Designing a minibinder against Fervidobacterium ribonuclease HI

The target is ribonuclease HI from Fervidobacterium: MLKVYTDGSYKNGFVSYGFLLSSPVLGGEQIVAKVSKATTELQNVEAELKAALYALNYVKQEKLDEKFPVIVLCSDIDIIKKALSGKVNSQNPEVVKYVEELKNIAKSLKCRLCLEKVRGHENHVHNKLDIHLRRKINRYIAERTQAYA

The starting binder is: GKFKFSKEIFRNFIQDEDSFRFLLRLFKFRGIDVSGVKSAEDMLENEDKFYSAAKDILQSGSEDIDDEYGIYLIDFDQ

Predicted complex (target, then binder):
């Protein structure tokens, strides 16, 4: 079984998003994250949807769905569950696009995908990812607001 | 490919401690009696029972467990 923790953050027109993989089979813990400009008005919801997409694309690219019969996607927000269970009712084209992409990548997996809701500040692993993403977005913003001297 | 949870996959799956505990959590939620099951070896003493239960949960479930702290099984078979 592989657990994949996802999280996203929004600050000042930017999103940071990523995931944490935790398995002895993979040699322990890995964090993969990035920062980009926000492309919607959804703020944290955009970041969370991008985090889940990034995680599942990585699973597929690295063929982790061929290595693990069960993958558990862990998040502290309901939007991922709603997207994958078909319970998102939105007219925003960006939400519809991300939800459809998420459903399509999930359906292509060669393993059983499970979702687990975690309480972020009560889960040590999820909290580590949250701290990492907050530090990454803060550094990114600071570097971009630094004037050329 | 279509996901299949074979008996051989089950035997290998329960050797991983986190996977074993994950199944125990699912069994308890479904009301399956796991008293006296402390290890994979205990599960294998009644393999047909526990394999059939794991297969029913992992192969067929789409939504079935506690919304607040639950595990949701995504149905990839249509």

Nothing here is measured; every structure and outcome is a computed prediction.

Q: Trial 1 puts leucine in place of Tyr72 and glutamine in place of Phe76 in the binder. Tyr72 hydrogen-bonds to target Lys81 and pairs backbones with target Leu115, while Phe76 rests against target Ala106 and Lys107. Is this likely to hurt the interaction?

A: No, it is predicted to help, and both substitutions carry forward. Binder Leu72 keeps the backbone pairing and lies against target Lys81, Ser85 and Leu115. Binder Gln76 hydrogen-bonds to the backbone of target Ala106, Cys111 and Leu113. An amide may suit this exposed backbone, though neither substitution is tested alone.

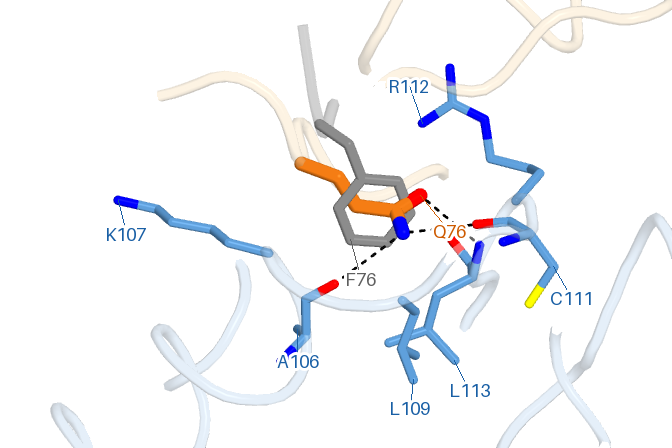
Glutamine (orange) in place of binder Phe76 (gray), with target residues including Ala106, Cys111 and Leu113 in blue. Only one of the repeated predictions is pictured each time, with dashes for its possible hydrogen bonds; only those that persist from model to model count as bonds in the text.

Q: Suppose the binder takes asparagine in place of Gln59, threonine in place of Glu68 and glutamine in place of Ile74, as in trial 2. Gln59 has no lasting contact, Glu68 grazes target Arg119, and Ile74 nestles among target Leu84, Leu113 and Leu115. Would that be an upgrade?

A: No, a predicted downgrade, so the running best stands. The binder moves, and none of the new residues holds the target. A polar side chain among leucines is a plausible cause, but the substitutions are not separated.

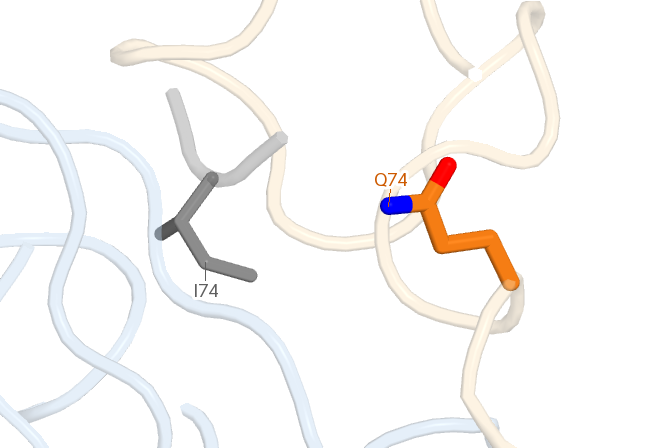
Glutamine in place of binder Ile74, with the old binder laid onto the new pose.

Q: Trial 3 puts valine in place of binder Ile74, which meets those leucines and hydrogen-bonds through its backbone to target Arg112 and Leu113. What is the consequence for binding?

A: Enhanced binding is predicted, and valine is kept. It preserves the same contacts, while binder Tyr69 and Gln76 gain hydrogen bonds to target Arg119 and Arg112, respectively. The smaller branched side chain may let its neighbours settle better.

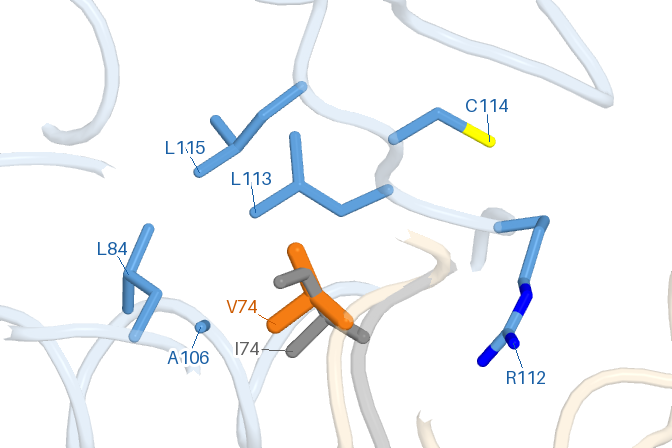
Valine in place of binder Ile74, beside target Leu84, Leu113 and Leu115.

Q: In trial 4, the binder has tyrosine in place of both Phe22 and Leu73. Phe22, on the second helix, touches target Met1, Val72 and Cys114; Leu73, on the strand, touches the same cysteine. Would this strengthen the grip?

A: No, the modelled grip is far weaker, and both are dropped. Binder Tyr73 still reaches target Cys114, but binder Tyr22 does not, and the salt bridge from binder Asp64 to target Lys81 disappears. Added hydroxyls and bulk may fit this nonpolar patch poorly, though either substitution could be responsible.

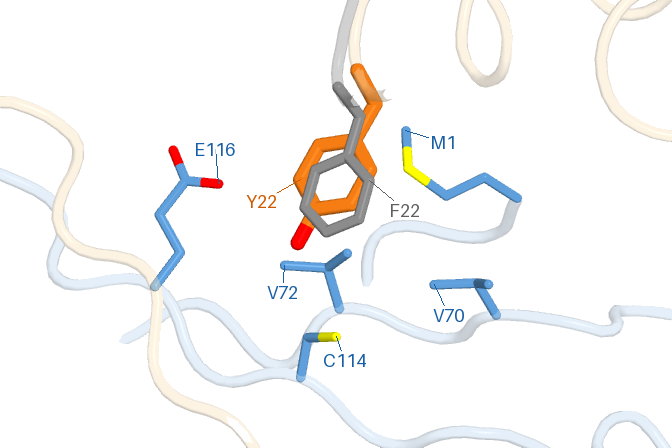
Tyrosine in place of binder Phe22, near target Met1, Val72 and Cys114.

Q: Trial 5 gives a binder loop aspartate in place of Glu68 and glutamate in place of Tyr69. Glu68 brushes target Lys117, and Tyr69 lies against and hydrogen-bonds to target Arg119. How well does it bind afterwards?

A: About as well as before, by prediction, and neither is kept. Binder Asp68 holds nothing, and binder Glu69 only skims target Glu116 and Lys117. The contact with target Arg119 seems dispensable.

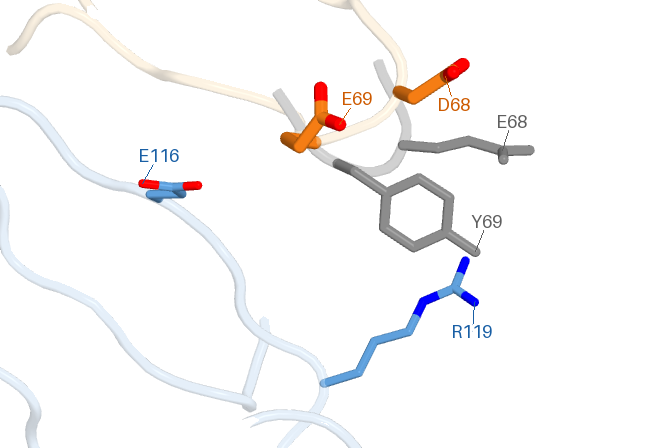
Aspartate and glutamate in place of binder Glu68 and Tyr69, with target Glu116 and Arg119.

Q: Trial 6 puts glutamate in place of binder Tyr69, the partner of target Arg119, and tryptophan in place of binder Val74, at the target's leucine patch. Is this likely to hurt?

A: No, the computed interaction stays about the same, and the running best is unchanged. Binder Glu69 has no stable partner. Binder Trp74 covers the leucines and hydrogen-bonds to the backbone of target Leu84, but loses backbone pairing with target Leu113. Gains and losses may cancel.

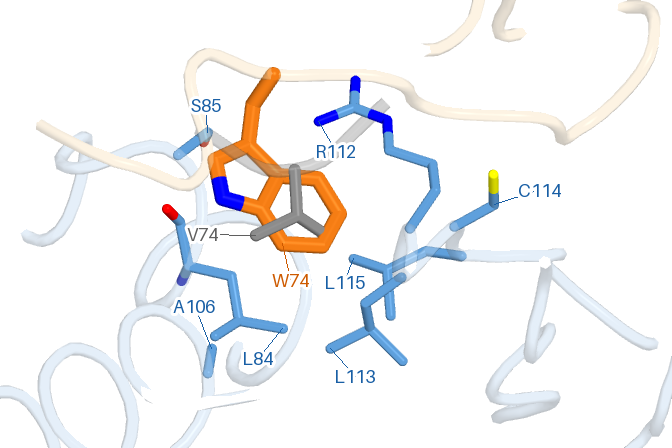
Tryptophan in place of binder Val74, with target Leu84, Ser85, Leu113 and Leu115.

Q: Suppose, for trial 7, the binder has phenylalanine in place of Leu73, which touches target Cys114, and alanine in place of Val74, which sits among the target's leucines. Would that be an upgrade?

A: No, a large predicted downgrade, and both are discarded. The binder repositions, leaving its Phe73 and Ala74 in glancing contact around target Leu115. Alanine may be too small to anchor here, though the phenylalanine could also contribute.

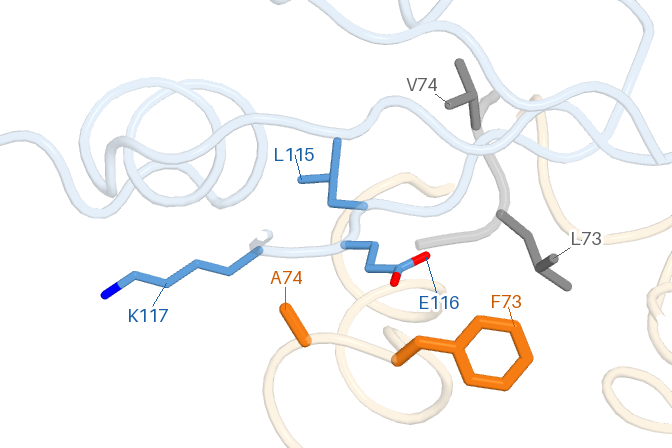
Phenylalanine and alanine in place of binder Leu73 and Val74, near target Leu115, Glu116 and Lys117, with the old binder laid onto the new pose.

Q: Trial 8 puts tyrosine in place of binder Leu73, beside target Cys114, and leucine in place of binder Gln76, which hydrogen-bonds to target Arg112 and the nearby backbone. How would you summarise the effect?

A: Essentially unaltered predicted binding, and neither is adopted. The binder sits differently: its Tyr73 meets target Lys81, Leu84 and Leu115, while its Leu76 just grazes target Glu116. The new packing may offset the lost hydrogen bonds.

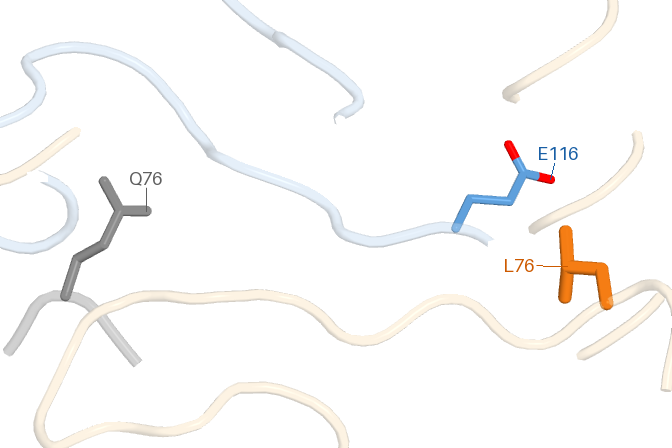
Leucine in place of binder Gln76, near target Glu116, with the old binder laid onto the new pose.

Q: Trial 9 has glutamate in place of binder Asp67, which lacks a regular target partner, and phenylalanine in place of binder Val74, at the leucine patch. Would this tighten the hold?

A: No, it is expected to weaken, so the running best stays. Binder Glu67 remains unengaged. Binder Phe74 meets target Leu84, Ala106 and Lys107, giving up target Leu113 and Leu115. Since tryptophan keeps those leucines and is tolerated, placement probably matters more than size, although the phenylalanine is not tested alone.

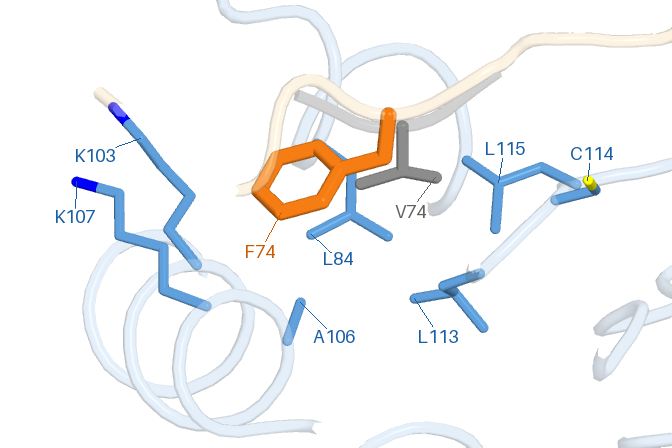
Phenylalanine in place of binder Val74, with target Leu84, Ala106, Lys107 and Leu113.

Q: Trial 10 puts glutamate in place of binder Asp18, a second-helix residue that brushes target Met1. How well does the binder bind now?

A: Probably about as well, the prediction says, and the substitution is left behind. The longer side chain lies against target Met1 and forms a salt bridge with target Lys3. Exposed salt bridges often add little, which may apply here.

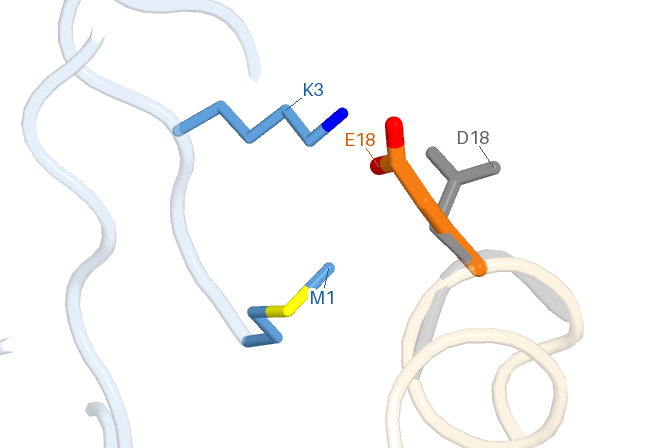
Glutamate in place of binder Asp18, with target Met1 and Lys3.

Q: Trial 11 puts proline in place of binder Ser60, a loop residue whose backbone hydrogen-bonds to target Arg112. Is that likely to harm the interaction?

A: Yes, it is predicted to, and serine stays. Proline loses the bond and scarcely reaches the arginine. Its rigid ring may bend the loop unfavourably.

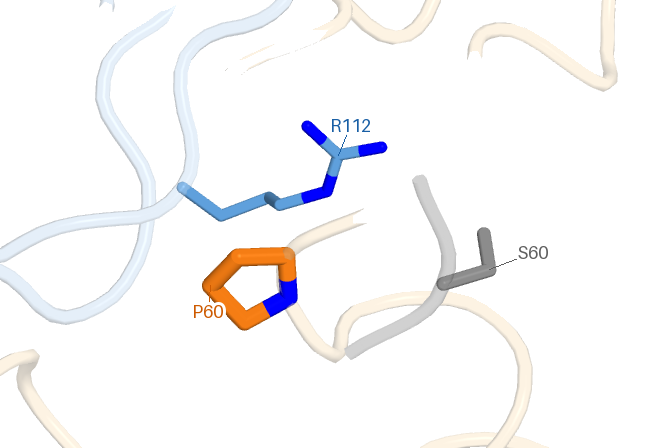
Proline in place of binder Ser60, near target Arg112, with the old binder laid onto the new pose.

Q: Suppose trial 12 gives the binder tyrosine in place of Phe50 and glutamate in place of Gln59, on the fourth helix, plus methionine in place of Ile65, in a loop. None of the old residues consistently touches the target. Would that be an upgrade?

A: Yes, a predicted upgrade, and all three carry forward. The new residues make no lasting target contact either. Binder Gly70 gains backbone pairing with target Lys117 as binder Tyr69 leaves target Arg119, but that also happens in trials 10 and 11. The contacts do not explain the gain.

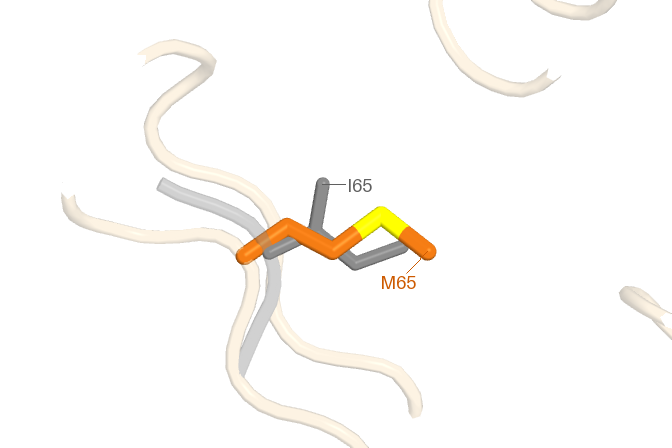
Methionine in place of binder Ile65, with no target residue close enough to draw.

Q: Trial 13 puts proline in place of Glu17 and glutamate in place of Asp18 on the binder's second helix. Glu17 has no settled contact, and Asp18 skims target Met1. What is the consequence?

A: Predicted binding is about unaltered, and neither is kept. Binder Pro17 is unengaged, and binder Glu18 only brushes target Met1 and Lys3, suggesting that these positions are peripheral.

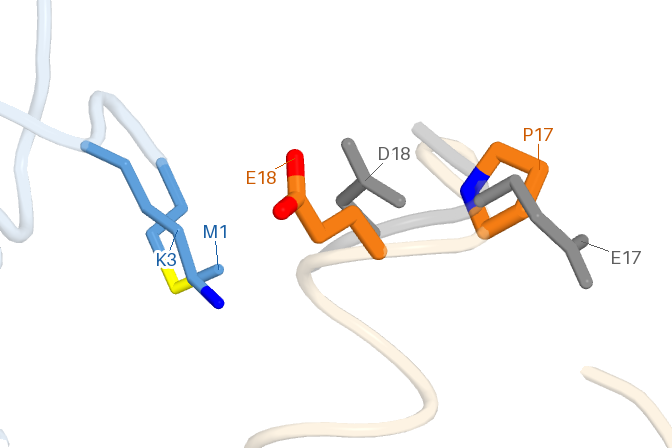
Proline and glutamate in place of binder Glu17 and Asp18, with target Met1 and Lys3.

Q: Trial 14 has phenylalanine in place of binder Ile9, which leans from the first helix onto target Pro69. Would this strengthen the grip?

A: No, the modelled grip is far weaker, and isoleucine stays. The ring still meets target Pro69, but binder Phe13 loses that contact, and binder Leu58 loses its backbone hydrogen bond to target Arg112. The extra bulk probably displaces its neighbours.

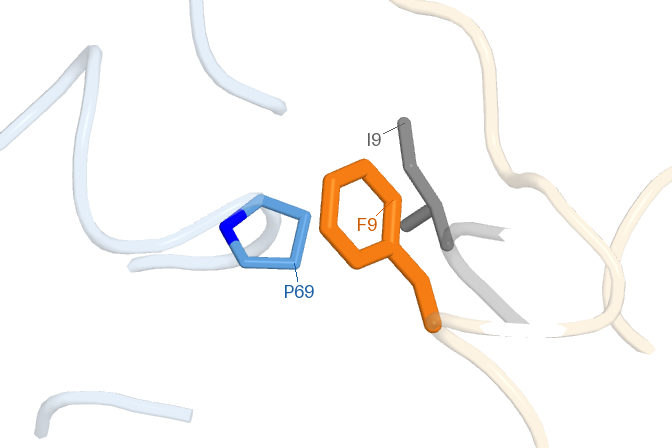
Phenylalanine in place of binder Ile9, beside target Pro69.

Q: Trial 15 puts alanine in place of binder Glu41, a third-helix residue with no persistent target contact. How well does this version bind?

A: About as well as the running best, by prediction, so it is not adopted. Alanine does not engage the target either, which likely explains the result.

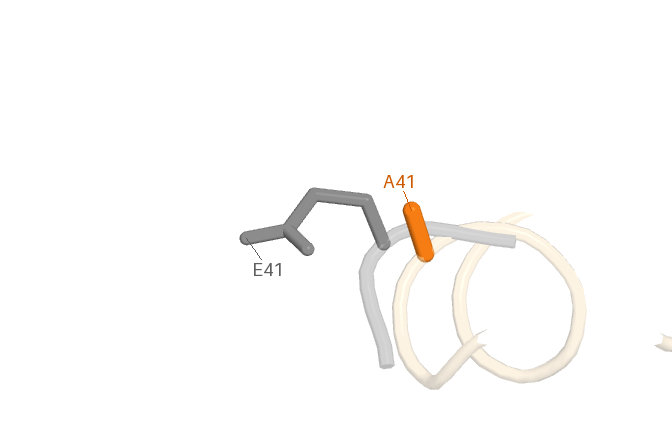
Alanine in place of binder Glu41, with no target residue close enough to draw.

Q: Trial 16 puts glutamate in place of binder Asp77, a loop residue grazing target Lys107. Is this likely to hurt?

A: No, the computed interaction hardly changes, and aspartate stays. Glutamate keeps the same charge and faint contact, so its extra length seems to offer little.

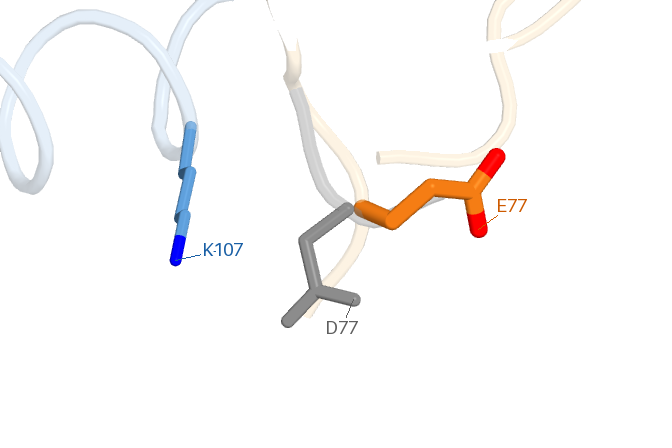
Glutamate in place of binder Asp77, near target Lys107.

The overall best comes from trial 12 and is predicted to bind far better than the start, with a confidently modelled interface. It carries Tyr50, Glu59, Met65, Leu72, Val74 and Gln76: GKFKFSKEIFRNFIQDEDSFRFLLRLFKFRGIDVSGVKSAEDMLENEDKYYSAAKDILESGSEDMDDEYGILLVDQDQ

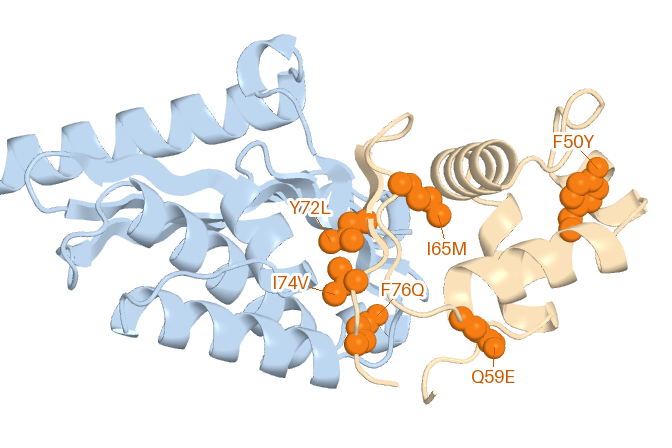
The final complex, with the target pale blue, the binder pale orange and side chains that differ from the start as orange spheres.

The predictions favor a binder whose positions 70, 72 and 74 pair backbones with target Lys117, Leu115 and Leu113. Binder position 74 does best with a compact, branched hydrophobic side chain, valine, against the target's leucines. Tryptophan appears tolerated there, while designs with glutamine, alanine or phenylalanine fare worse, each alongside other substitutions. Binder Leu72 and Gln76 are favored as a pair, supplying nonpolar packing and hydrogen bonds to the target's backbone.

Hydrophobic binder residues Phe3, Ile9, Phe13, Phe22 and Leu58 cover the surface around target Met1, Pro69, Val70 and Val72. The binder's backbone at 58, 60 and 61 holds target Arg112, and its Arg25 and Asp64 form salt bridges with target Glu116 and Lys81. The predictions favor avoiding phenylalanine at binder position 9, proline at 60, and tyrosines at 22 and 73 together, and they show little reward for lengthening acidic side chains at the rim.